# Nanobody variants against a sigma factor 70 region 4 domain

The target is an RNA polymerase sigma factor 70 region 4 type 2 domain-containing protein from Actinomycetota: MSTLAQVIAALPEEERVVLTLFYLRSKTLNEIAGLLQVPESAVAAVLTSGRTRLTSTLVLSGLDSQR

The starting binder is a 123-residue nanobody (VHH): QVQLQESGGGLVQAGGSLRLSCTTSGRTDGIRIYSWFRQAPGEEREFVGAIKRILSRTDYADSVKGRFTISRDNAKNTFYLQMNSLKTEDTAVYYCAASTEPTGYGAEDFDYWGQGTQVTVSS

Predicted starting complex, target first:
């Protein structure tokens, strides 16, 4: 079973960065927006897309071995 | 739900410079990639360059590297194409485009398009 960090590392770069800051570094959306110099709403959209992609990966891993 | 409008096209002498603007409006919070394409008469649309929205990383077609620069203005919902050292072969209709997917740079990867602005480079 892959760790959360390993699953996040496989995501597209922008989602990986935002998910890492949010989940692994415990930053708020406001702090992430400041660090990346983008609107908070854009960070929220990337976080949502990243969570959706992460959830899909975890469901597939939990159902069977993928490839 | 996203509208794009180009401006800044026109006639310029070879060796000159021109700056195009693309103003975005509507539901822009999902946009991941802004891009410029161009199309000469009788040809397919050609990728010129792109800027990633979140990390601001740029990529360019080989034919324009070192001459063209893409940037964006966070406050104005606008991104730009600065074209320097223009050549007659840069003559085309230039389109701005936007995508909500963090994937490739083919025309088929872009969901939203402007109407185009003519750039003509004379010798």

The site on the target is mostly helical. It combines an acidic run (E13, E14, E15), nonpolar residues (V17, V18, L36, A42, A45, V46) and the polar S41, S49 and R53, with P12, Q37, V38 and P39 contributed by loops. Numbering is sequential along each chain and follows no antibody scheme.

Each design is compared with the working design, the best variant up to that point. All structures and binding effects are computed estimates that await experimental testing.

## 1. R32Y

Relative to the starting design, R32Y in CDR1 is predicted to disfavor complex formation. Binder R32 forms a salt bridge with target E15 and lies against E15 and V46, whereas the tyrosine variant cannot be placed reliably. Losing a positive charge beside the acidic run probably contributes.

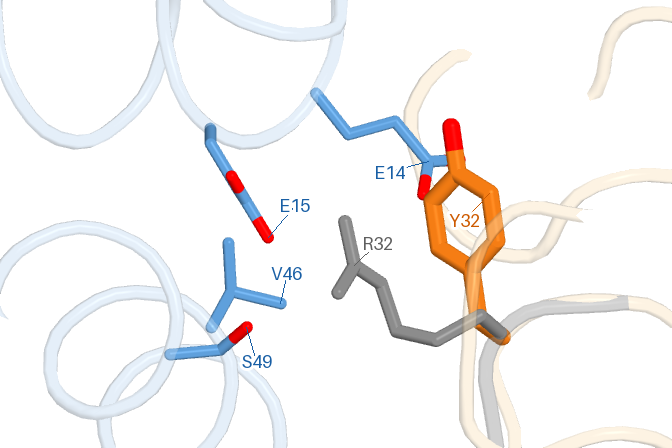
R32Y overlaid on the earlier pose, with the old side chain in gray, the new one in orange and target E14, E15, V46 and S49 in blue. These views use one predicted model apiece and draw its polar contacts as dashes; a bond that most other predictions lack is treated as absent in the text.

## 2. R53L

With R53L in the binder's CDR2, modelled binding drops. The arginine only grazes target E14, V38, P39 and A42, yet the leucine variant has no well-defined binding mode. These light contacts do not explain the loss, although longer-range attraction to the glutamates may matter.

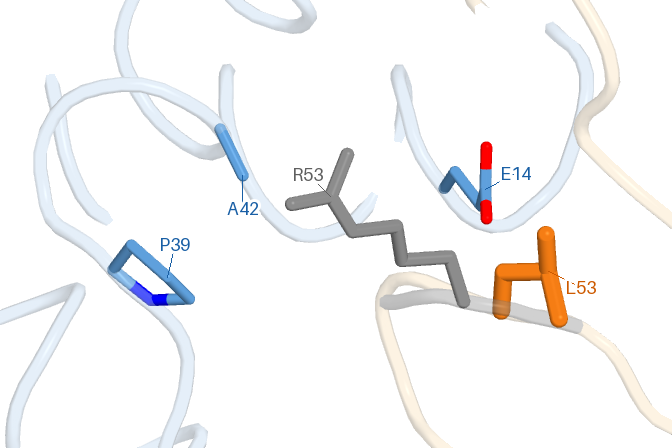
Binder edit R53L beside target E14, P39 and A42.

## 3. I54Y

When I54Y is introduced into CDR2, predicted binding is weakened. Binder I54 rests against target E14, V38 and V46 and makes a backbone hydrogen bond to E14. With tyrosine the placement becomes uncertain, suggesting that a rigid ring with a polar tip fits this largely aliphatic patch poorly.

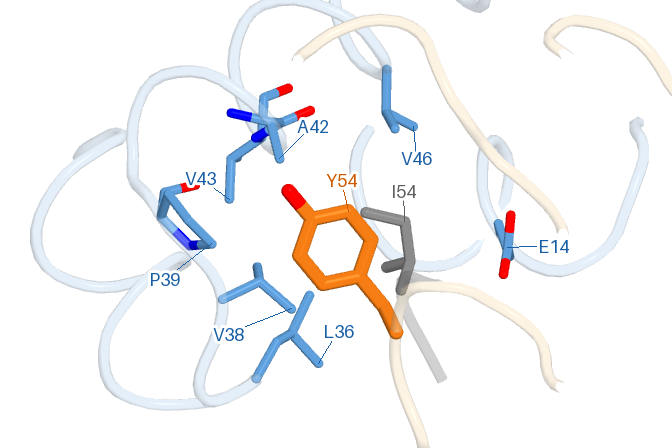
I54Y overlaid on the earlier pose, among target residues including E14, V38 and V46.

## 4. R32E

If R32E is introduced, binding is expected to weaken. The arginine that pairs with target E15 becomes an acid, and no dependable complex emerges. Repulsion from target E14 and E15 plausibly compounds the loss of the salt bridge.

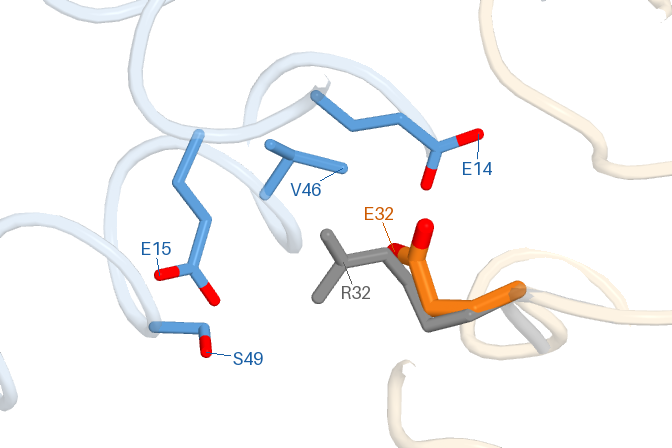
R32E overlaid on the earlier pose, near target E14, E15, V46 and S49.

## 5. I54H

Relative to the working design, I54H appears in the model to disfavor complex formation. Isoleucine's packing against target V38 and V46 gives way to an unresolved arrangement. Histidine is smaller than tyrosine, so ring shape or polarity may be their shared problem.

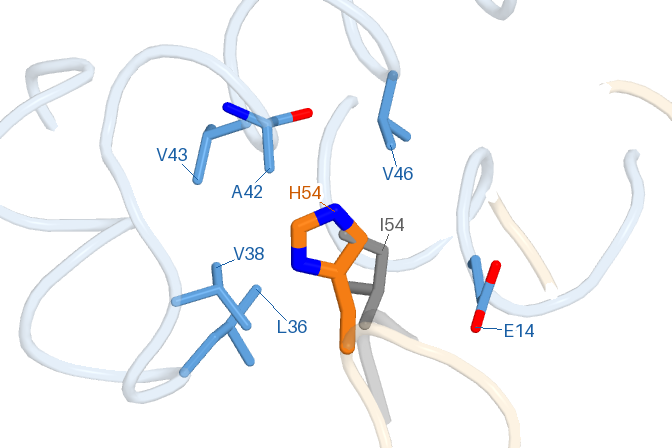
I54H overlaid on the earlier pose, among target residues including E14, V38 and V46.

## 6. S56A

With S56A in CDR2, computed binding rises, and this variant becomes the working design. Neither serine nor alanine keeps contact with the target, but binder framework residue N74, which starts with a hydrogen bond to the backbone of target Q37, gains packing against P39. The benefit is probably indirect, perhaps through the conformation of CDR2.

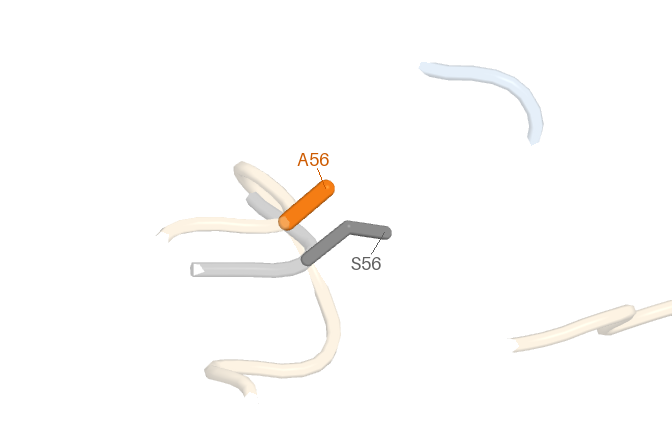
S56A, with no target residue close enough to draw.

## 7. D29L

When D29L is introduced into CDR1, predicted binding is greatly weakened. Binder D29 touches target S41 and hydrogen-bonds to it, while the leucine variant finds no convincing position. A leucine side chain cannot make that bond, which may account for the loss.

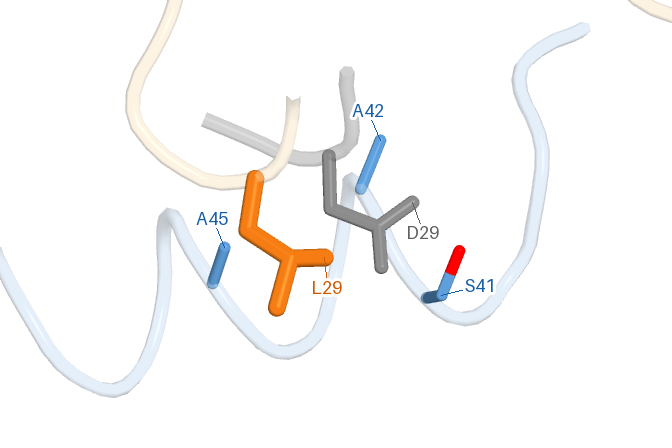
D29L beside target S41, A42 and A45.

## 8. R32K

If R32K is introduced, binding is expected to weaken sharply. In the working design, R32 pairs with target E15, lies against V46 and hydrogen-bonds to S49. Lysine keeps the charge but yields no reliable complex, suggesting that the site also needs arginine's reach and its flat guanidinium group, which donates hydrogen bonds in several directions.

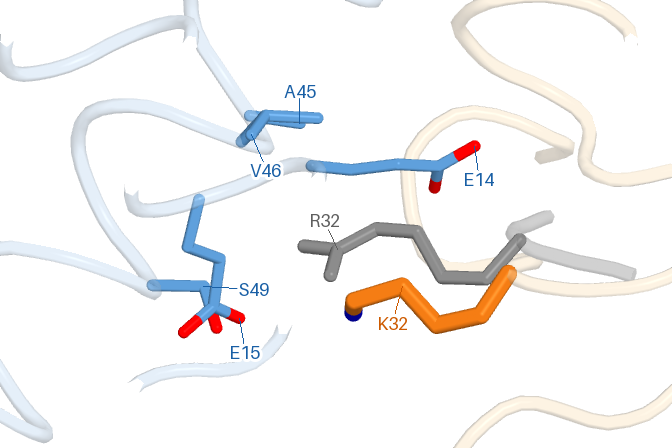
R32K overlaid on the earlier pose, near target E14, E15, A45, V46 and S49.

## 9. R32Y

Relative to the working design, which now carries S56A, R32Y is predicted to disfavor complex formation. Arginine's links to target E15, V46 and S49 are removed, and the variant's orientation is again uncertain. S56A apparently does not make the arginine dispensable.

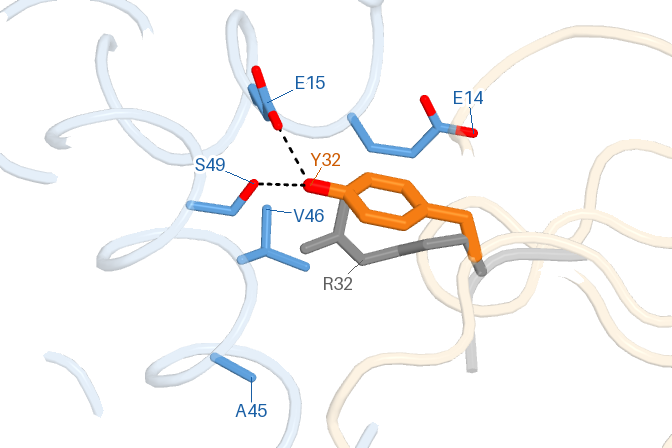
R32Y beside target E14, E15, A45, V46 and S49.

## 10. I54M

With I54M, modelled binding holds about steady, and the working design keeps isoleucine. Methionine retains packing against target E14, V38 and V46 and also reaches V18, L36, A42 and V43, but the backbone hydrogen bond to E14 is no longer seen. The patch seems to accept a flexible nonpolar chain more readily than either ring, although wider contact brings no clear gain.

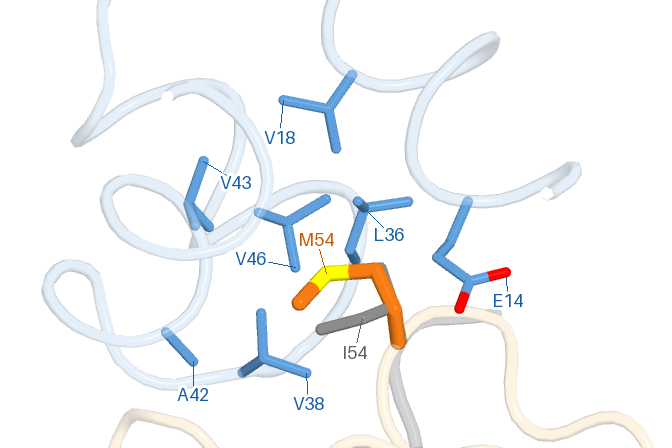
I54M among target E14, V18, L36, V38, A42, V43 and V46.

## 11. R32M

When R32M is introduced, computed binding is much weaker. Methionine resembles arginine's nonpolar stem but cannot reproduce its salt bridge to target E15 or donate a hydrogen bond to S49. The complex is poorly defined, implying that a long nonpolar chain near target V46 is insufficient.

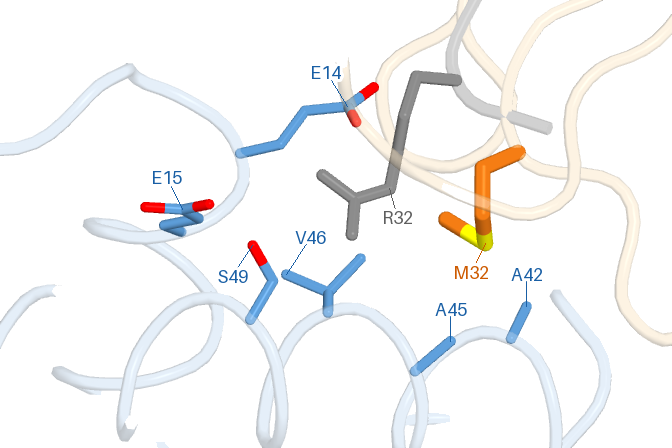
R32M beside target E14, E15, A42, A45, V46 and S49.

## 12. R57Y

If R57Y is introduced into CDR2, binding is expected to fall steeply. Binder R57 lies against target E13 and forms a salt bridge with it, whereas the tyrosine variant has no trustworthy placement. This charge pair is likely another anchor on the acidic run.

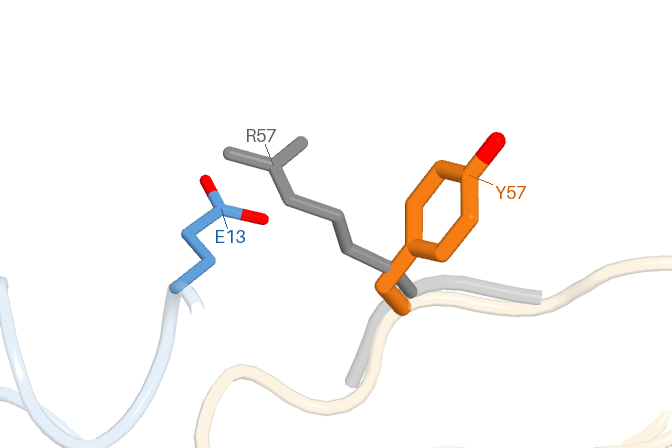
R57Y overlaid on the earlier pose, beside target E13.

## 13. Y34L

Relative to the working design, Y34L in CDR1 is predicted to favor complex formation, and it is carried forward with S56A. Neither side chain consistently touches the target, but binder framework residue R72 gains a hydrogen bond to the backbone of target Q37. The smaller residue may let the nanobody settle differently against the site.

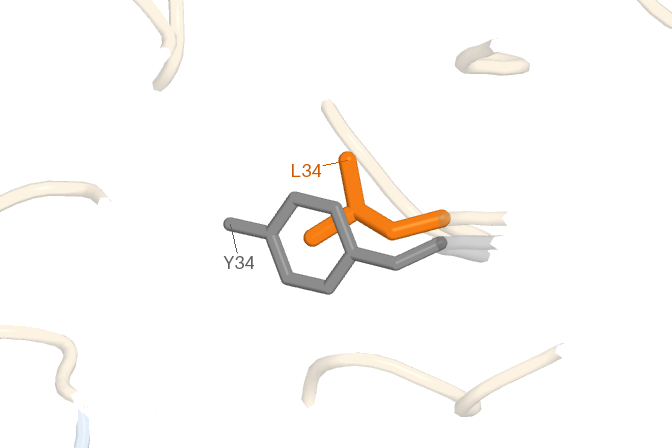
Y34L, with no target residue near enough to show.

## 14. R32Y

With R32Y added to S56A and Y34L, modelled binding drops. Here arginine forms salt bridges with both target E14 and E15, despite lying near the positive target R53. Tyrosine now takes a defined position, resting against both glutamates and hydrogen-bonding to target E15 and S49, while binder K52 gains a salt bridge to E14. These contacts apparently fail to replace arginine's charge pairs and its packing against target V46.

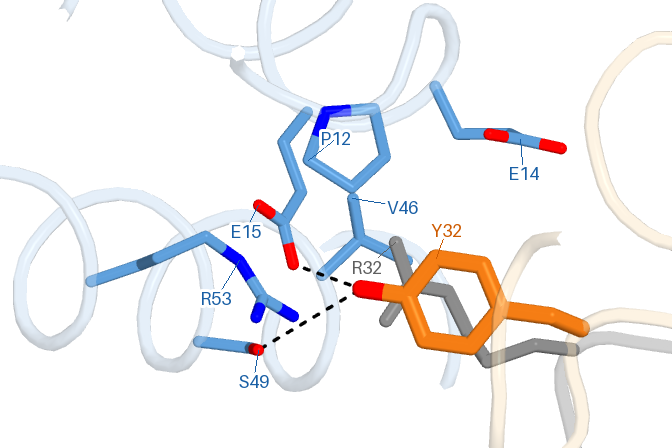
R32Y among target P12, E14, E15, V46, S49 and R53.

## 15. P102N

When P102N is introduced into CDR3, predicted binding is weakened. Proline's packing against target P12 is exchanged for a hydrogen bond to E14. Binder R32 also loses its packing against target E15 and its proximity to target R53. Proline's nonpolar ring, or its restraint of the loop, may be worth more than the new bond.

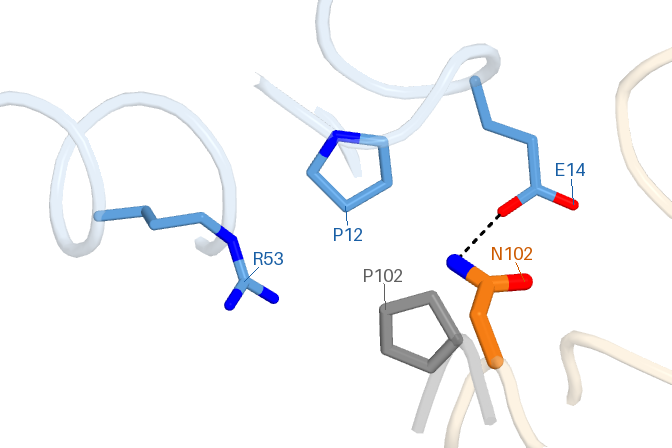
P102N beside target P12, E14 and R53.

## 16. T103E

If T103E is introduced into CDR3, binding is expected to improve greatly, and the edit is kept. Threonine has no persistent target contact, glutamate only brushes target P12, and binder R72 loses its hydrogen bond to target Q37. The contacts do not explain so large a gain.

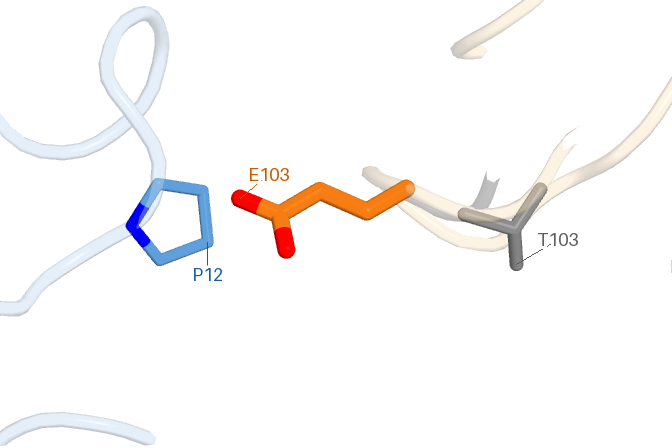
T103E beside target P12.

## The resulting design

The best design overall carries S56A, Y34L and T103E: QVQLQESGGGLVQAGGSLRLSCTTSGRTDGIRILSWFRQAPGEEREFVGAIKRILARTDYADSVKGRFTISRDNAKNTFYLQMNSLKTEDTAVYYCAASTEPEGYGAEDFDYWGQGTQVTVSS

Its predicted binding is far better than that of the starting design, and its interface is modelled with moderate confidence.

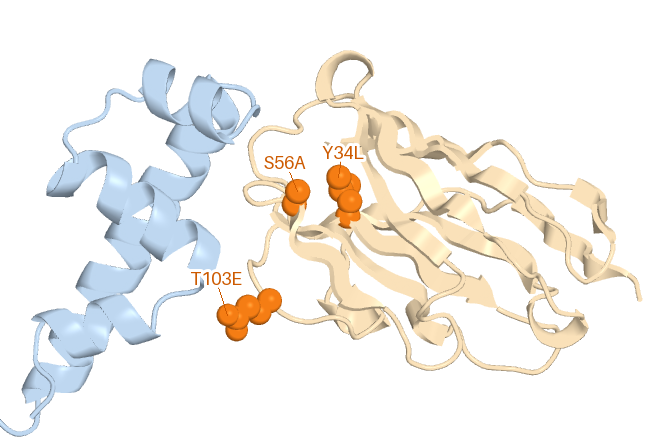
The whole final complex, with the target in pale blue, the binder in pale orange and side chains that differ from the start as orange spheres.

## What the target wants from a binder

The predictions favor arginines at binder positions 32 and 57, the former pairing with target E14 and E15 and the latter with E13. They also favor a nonpolar, non-aromatic side chain at binder position 54, either isoleucine or methionine, against the patch around target V46. Binder I54 and L55 both make backbone hydrogen bonds to target E14, and L55 also covers E13 and V17.

Around this core, binder D29 supplies a polar partner for target S41, binder P102 meets target P12, and binder N74 hydrogen-bonds to the backbone of target Q37. L55 and N74 are not varied, so their preferences remain untested.

The predictions disfavor replacing binder R32, even with lysine, as well as polar rings at position 54, leucine at 29 or 53, tyrosine at 57 and asparagine at 102. They favor preserving the contacting residues and placing alanine at 56, leucine at 34 and glutamate at 103, nearby binder positions that touch the target little or not at all.